Biochemist: The target is an Anoxybacillus sulfur transfer protein involved in thiamine biosynthesis.

Its sequence is: MRCIINGEMIDLPAHIRTVAQLLHHFHIHEKIAIVEINMEIIPKAHYGHKQIADGDRIEIVHFVGGG

The starting nanobody is: QVQLVESGGGPVEAGGSLRLSCAASGRTDSLRYMAWFRQAPGKEREFLSVLLWRTGYTSIADSVKGRFTMSRDPAKITVYLQMNGLKPEDTAVYYCAAVLRRRSISETIESGADDWGQGTQVTVSS

In silico complex, binder last:
Amino acid sequence: MRCIINGEMIDLPAHIRTVAQLLHHFHIHEKIAIVEINMEIIPKAHYGHKQIADGDRIEIVHFVGGG
Amino acid sequence: QVQLVESGGGPVEAGGSLRLSCAASGRTDSLRYMAWFRQAPGKEREFLSVLLWRTGYTSIADSVKGRFTMSRDPAKITVYLQMNGLKPEDTAVYYCAAVLRRRSISETIESGADDWGQGTQVTVSS
Repeated sequence: MRCIINGEMIDLPAHIRTVAQLLHHFHIHEKIAIVEINMEIIPKAHYGHKQIADGDRIEIVHFVGGG
Repeated sequence: QVQLVESGGGPVEAGGSLRLSCAASGRTDSLRYMAWFRQAPGKEREFLSVLLWRTGYTSIADSVKGRFTMSRDPAKITVYLQMNGLKPEDTAVYYCAAVLRRRSISETIESGADDWGQGTQVTVSS
């Protein structure tokens, strides 16, 4: 599937289906990230089940420290 | 680029409170995130909080969660850090940072920050 992540077109492996899996794919811990999908902030509690769709516009911001 | 001016630091007794301010000026129309960091003597710079400018949404580092909160005044293009229950360990220079352009997925708020303030000293006595 193809998504726009931080303004870049990225082809994702077929097994990446949830926000949690997306963050893991980029080696980003869930505790140190904020994720928006199509301008909607995804609560951290939803990362494990929130699904990513083809063509989604995703913004990820992350920070060091805290974990 | 923007200019960032922190204020509100100073001496405070343990258990006390301070509110830091960071006012942004200049090319603020592209502002995406504002963040607070601190650096204690002999330590690496530590992330404290970030605010997403479009929405006002904030995230706080676990180390200060429950004691520190971040907020903004969009009319003044200013963010605040409310610090309660201060401890001697909170003694540091506190920095404001701004991110104006979209960063790659590999960049953090710290590595992707476009502009930094000069910092404001917070000193917590026991």

Structural biologist: Every structure and outcome here is predicted, and none comes from measurement.

Biochemist: Numbering sequentially along the nanobody, does Y to H at position 33 improve binding, or is it a liability?

Structural biologist: It greatly improves predicted binding, and this mutant becomes the incumbent. Both rings at this CDR1 position rest against target V61, while binder L52 and R102 lose packing with target E36 and E59, respectively. The smaller ring may fit better, but the contacts don't explain the gain.

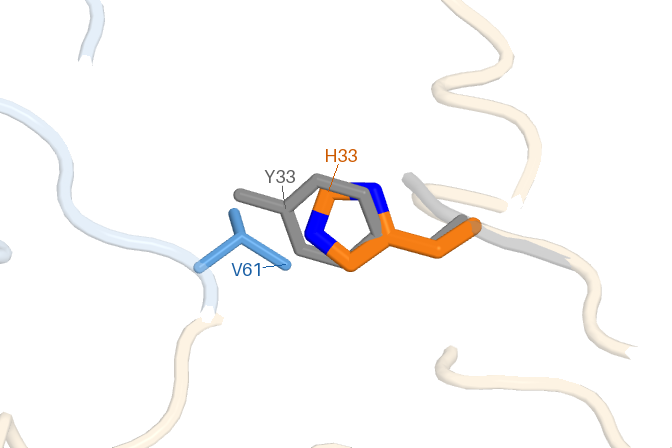
Y to H at position 33 beside target V61, with the old side chain gray, the new one orange and the target blue. Each close-up shows one of several predicted models, with close polar atoms joined by dashes; the discussion ignores those that don't recur across predictions.

Biochemist: How would you classify I to V at position 109: affinity-enhancing, affinity-reducing or neutral?

Structural biologist: Affinity-reducing, as modelled. This CDR3 residue keeps its backbone hydrogen bond to target H62 and its contact with F63, but valine, one carbon shorter, no longer reaches V61.

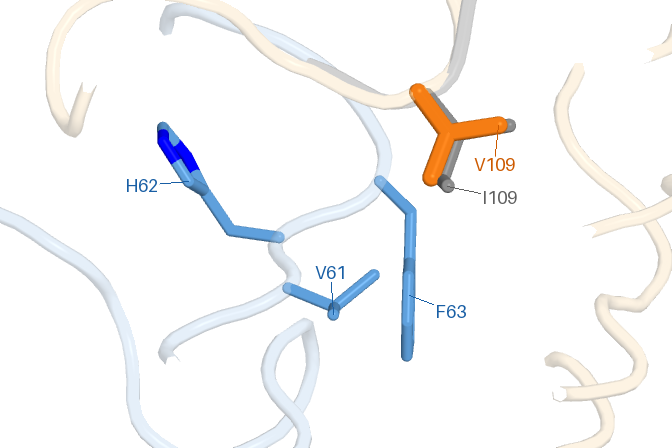
I to V at position 109, with target V61, H62 and F63.

Biochemist: Would R to N at position 102 strengthen the binder's grip?

Structural biologist: No, the predicted grip is far weaker. The CDR3 arginine lies against target N6 and G7 and forms a salt bridge with E59. Asparagine hardly grazes those three, suggesting that reach and positive charge matter here.

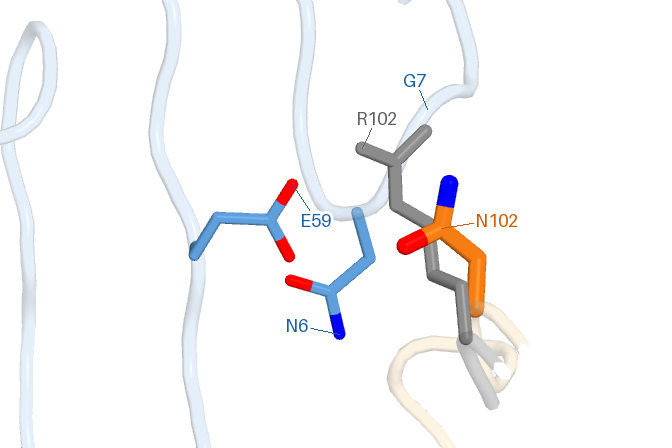
R to N at position 102, with target N6, G7 and E59.

Biochemist: Evaluate V to F at position 50: better binder, worse or equivalent?

Structural biologist: A far worse binder, by prediction. The CDR2 valine sits against target F63. A bulky ring might crowd that spot, but the mutant cannot be placed reliably on the target, so the explanation is uncertain.

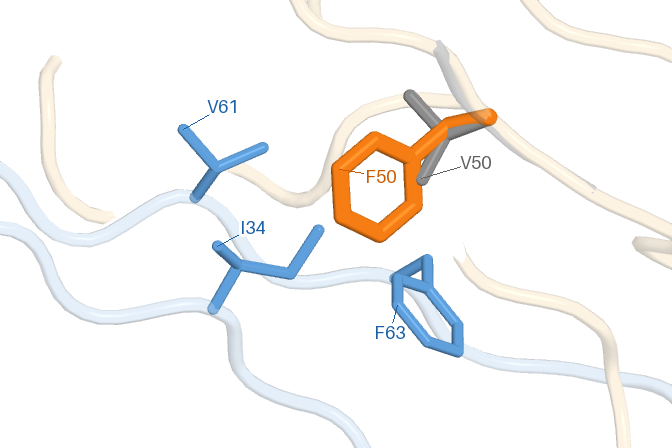
V to F at position 50, laid onto the incumbent's pose, with target I34, V61 and F63.

Biochemist: Does I to L at position 105 help binding or hurt it?

Structural biologist: It's predicted to be a major liability. The CDR3 isoleucine nestles against target F26, I28 and I60, with a backbone hydrogen bond to H62. Leucine retains only F26, meeting target I5, N6 and I10 as the binder shifts. The two side chains are the same size, so their branching probably matters.

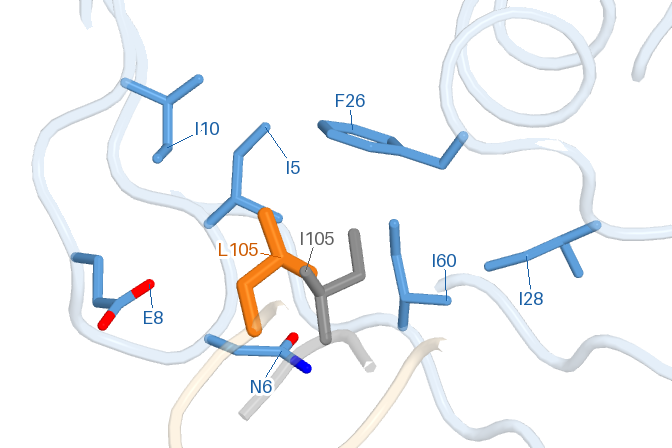
I to L at position 105, with target I5, N6, I10, F26, I28 and I60.

Biochemist: Is I to L at position 109 affinity-enhancing, affinity-reducing or neutral?

Structural biologist: Affinity-reducing, in the prediction. Like valine, leucine keeps the links to target H62 and F63 but loses V61. Matching isoleucine's size and hydrophobicity apparently isn't enough.

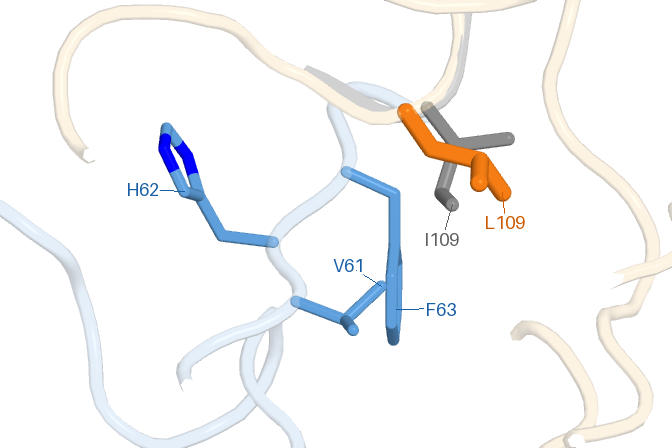
I to L at position 109, with target V61, H62 and F63.

Biochemist: Would T to I at position 55 tighten the hold on the target?

Structural biologist: No, it's expected to loosen it greatly. Either residue at this CDR2 position touches target I41, but the neighbouring binder R54 loses its hydrogen bond to the backbone of target M39. Replacing the hydroxyl with hydrocarbon may disturb the loop, outweighing contacts gained elsewhere.

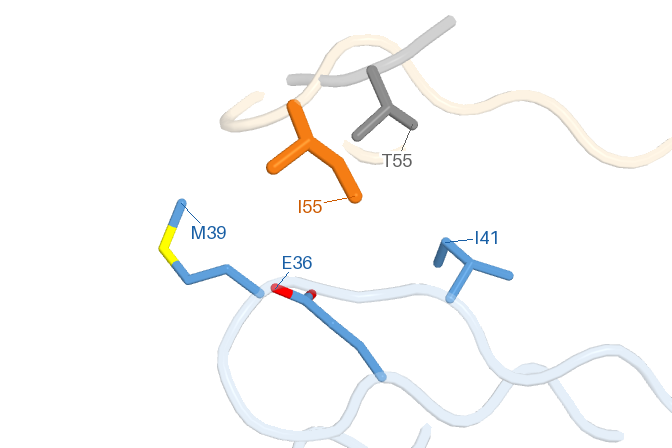
T to I at position 55, with target E36, M39 and I41.

Biochemist: Is the binder better, worse or equivalent with S to E at position 59?

Structural biologist: Worse, as computed. Both residues at this CDR2 site contact target I34 and F63, and serine's hydrogen bond to target K44 becomes a salt bridge. Fitting a larger, charged group beside hydrophobic residues may cost more than that bridge returns.

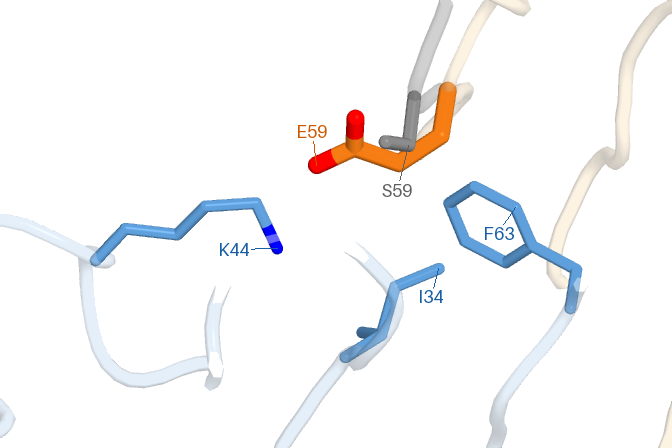
S to E at position 59, with target I34, K44 and F63.

Biochemist: Is I to V at position 105 an improvement or a liability?

Structural biologist: A large liability for predicted binding. Valine keeps target F26 and the backbone bond to H62, and picks up N6, but loses I28 and I60. It branches as isoleucine does, so length seems to count too.

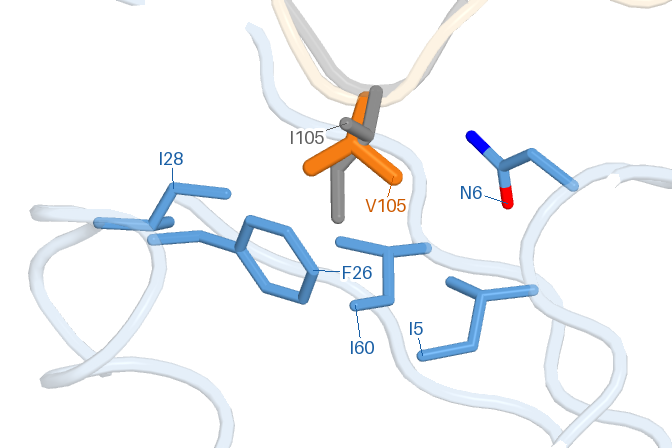
I to V at position 105, with target N6, F26, I28 and I60.

Biochemist: Classify R to L at position 103: does it enhance affinity, reduce it or neither?

Structural biologist: It enhances predicted affinity, so the incumbent now carries both H33 and L103. Either residue at this CDR3 position bonds to target N6 through its backbone. Elsewhere, binder framework residues F37 and F47 gain contact with target V64, and binder I109 adds a backbone bond to target F63. Binder I105 and E107 give up their backbone bonds to target H62. The benefit may therefore come indirectly, through a resettled loop.

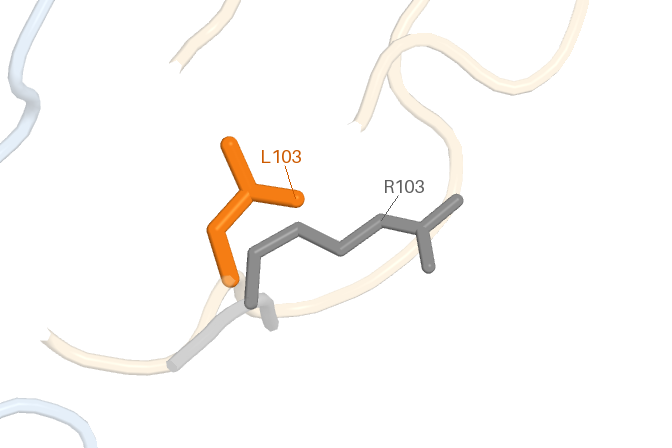
R to L at position 103, with no target residue close enough to draw.

Biochemist: Would Y to N at position 57 strengthen the grip?

Structural biologist: No, the modelled grip weakens sharply. The CDR2 tyrosine spans target I34 and I41, whereas asparagine reaches only I41. Binder S59 also loses its hydrogen bond to target K44. The broad ring probably covers this hydrophobic patch as a small amide cannot.

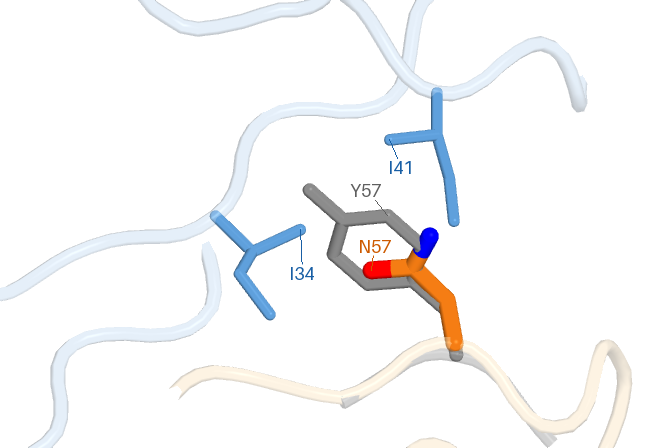
Y to N at position 57, with target I34 and I41.

Biochemist: How do you rate I to A at position 105: better, worse or equivalent?

Structural biologist: A worse binder, by prediction. In this incumbent, isoleucine touches target F26 and I60, and alanine keeps only F26. Leucine and valine also lose I60, which points to that contact as important.

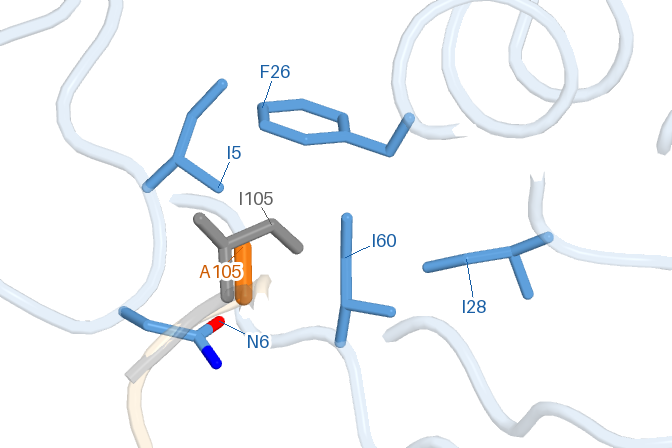
I to A at position 105, with target F26, I28 and I60.

Biochemist: Does I to S at position 109 improve binding, or is it a liability?

Structural biologist: It's a severe liability, as modelled. Serine still touches target F63 and bonds to H62, but loses both the V61 contact and the backbone bond to F63. A small polar group seems poorly suited to this hydrophobic surface.

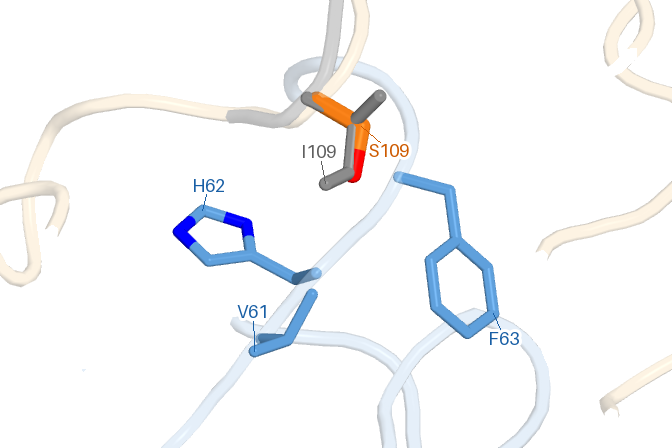
I to S at position 109, with target V61, H62 and F63.

Biochemist: Where does L to Y at position 52 fall: affinity-enhancing, affinity-reducing or neutral?

Structural biologist: It's predicted to reduce affinity. The CDR2 leucine touches target I34. Tyrosine keeps that, adds target I41 and E36, and hydrogen-bonds to E36, while binder F37 loses target V64. The ring's bulk may be awkward, but the local contacts don't explain the decline.

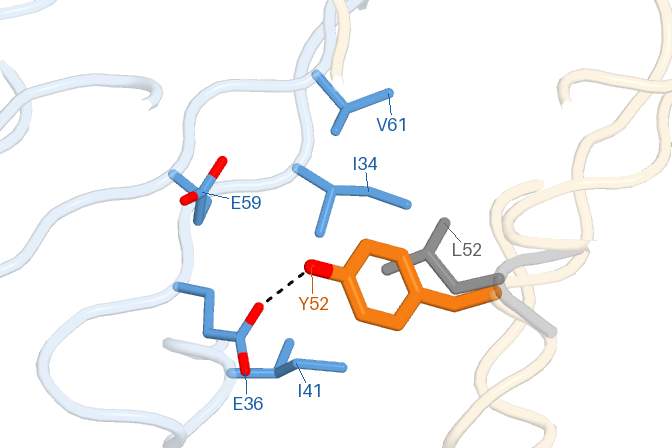
L to Y at position 52, with target I34, E36 and I41.

Biochemist: Would I to M at position 109 give a firmer hold?

Structural biologist: No, the computed hold is weaker. Methionine preserves the backbone bonds to target H62 and F63 and still lies against F63. Yet it misses target V61, as valine, leucine and serine do, suggesting that isoleucine's shape secures that contact.

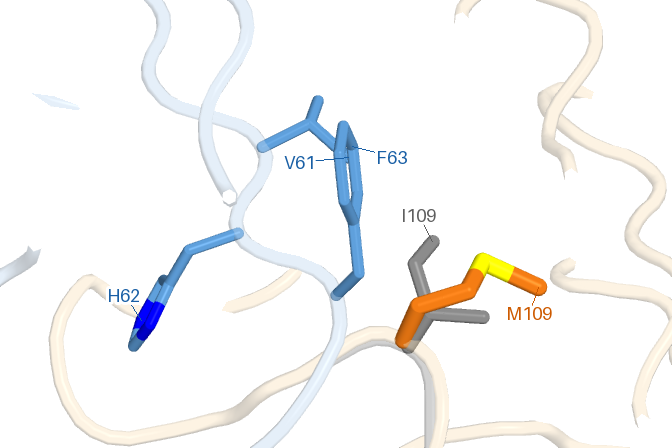
I to M at position 109, with target V61, H62 and F63.

Biochemist: Evaluate S to Y at position 59: better binder, worse or equivalent?

Structural biologist: Worse, in the prediction. Tyrosine retains serine's contacts with target I34, F63 and K44, adding packing against K44 and a hydrogen bond to the K31 backbone. Binder F37, however, loses target V64. Since glutamate also fares worse, this site may prefer a small residue.

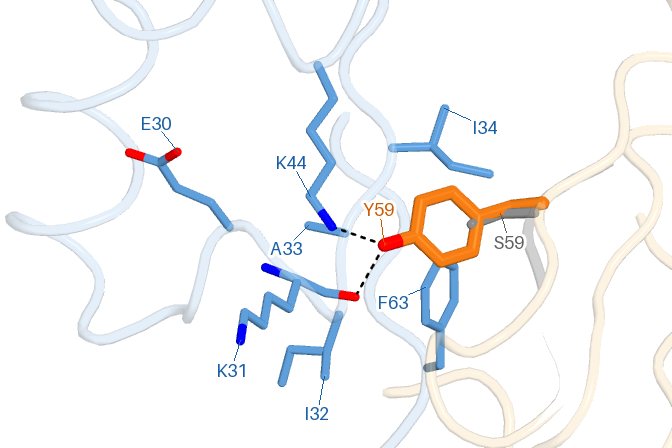
S to Y at position 59, with target K31, I34, K44 and F63.

Biochemist: Does L to M at position 52 help binding or hinder it?

Structural biologist: Neither; predicted binding is about the same, and the incumbent keeps its leucine. Methionine maintains the contact with target I34 and adds E36. A flexible hydrophobic residue of similar size appears to be tolerated.

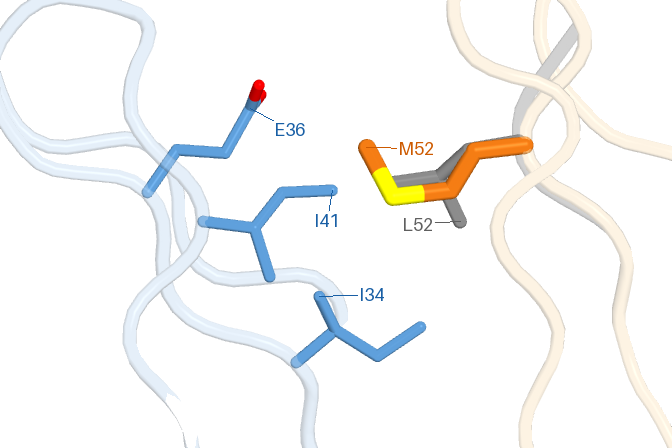
L to M at position 52, with target I34, E36 and I41.

Biochemist: Would you class L to N at position 103 as affinity-enhancing, affinity-reducing or neutral?

Structural biologist: Affinity-reducing, as computed. The backbone bond to target N6 survives, but binder F37 and F47 lose target V64, and binder I109 loses its backbone bond to target F63. Those are the contacts that arrive with leucine, which supports an indirect role for this position.

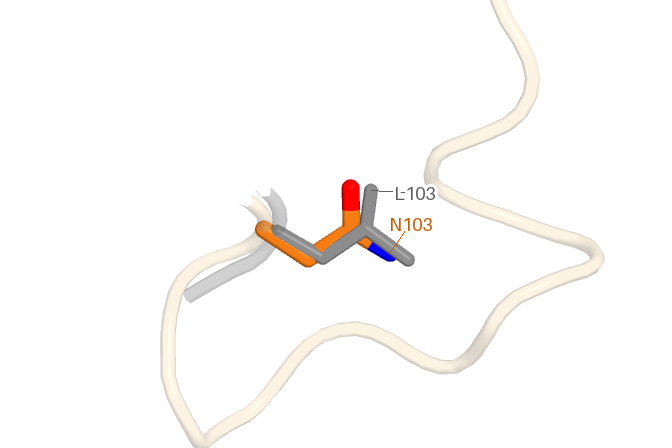
L to N at position 103, with no target residue close enough to draw.

Biochemist: Which design is best overall?

Structural biologist: The one combining Y to H at position 33 with R to L at position 103. It is predicted to bind far better than the starting nanobody, and its interface is modelled with confidence.

Its sequence is: QVQLVESGGGPVEAGGSLRLSCAASGRTDSLRHMAWFRQAPGKEREFLSVLLWRTGYTSIADSVKGRFTMSRDPAKITVYLQMNGLKPEDTAVYYCAAVLRRLSISETIESGADDWGQGTQVTVSS

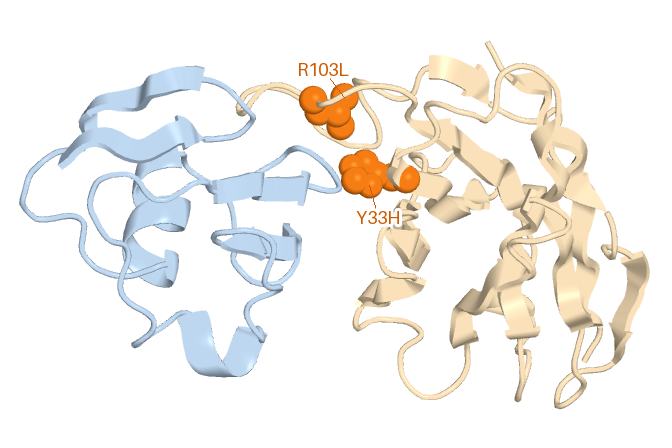
The final complex, with the target pale blue, the binder pale orange and the changed side chains, H33 and L103, as orange spheres.

Biochemist: What does this target want from a binder?

Structural biologist: The predictions favor closely fitted hydrophobic packing and backbone pairing along target V61 to V64. Binder I109 supplies both, supported by H33, F37, F47, V50, T108 and E110. Isoleucine is preferred at binder position 109, where it reaches target V61, and at 105, where it reaches target I60. Histidine is favored over tyrosine at 33, and leucine over arginine or asparagine at 103.

For the target's I34 and I41 patch, they favor an aromatic ring at binder position 57, leucine or methionine at 52, and small hydroxyl-bearing residues at 55 and 59. Binder R102, R54 and D62 pair with the opposite charges of target E59, E36 and K31, respectively, though only R102 is probed by a change.

They argue against extra bulk at binder positions 50, 55 and 59, tyrosine at 52, shortening 57 or 102, and reshaping either isoleucine. On this target, added contacts alone are no guarantee of better predicted binding.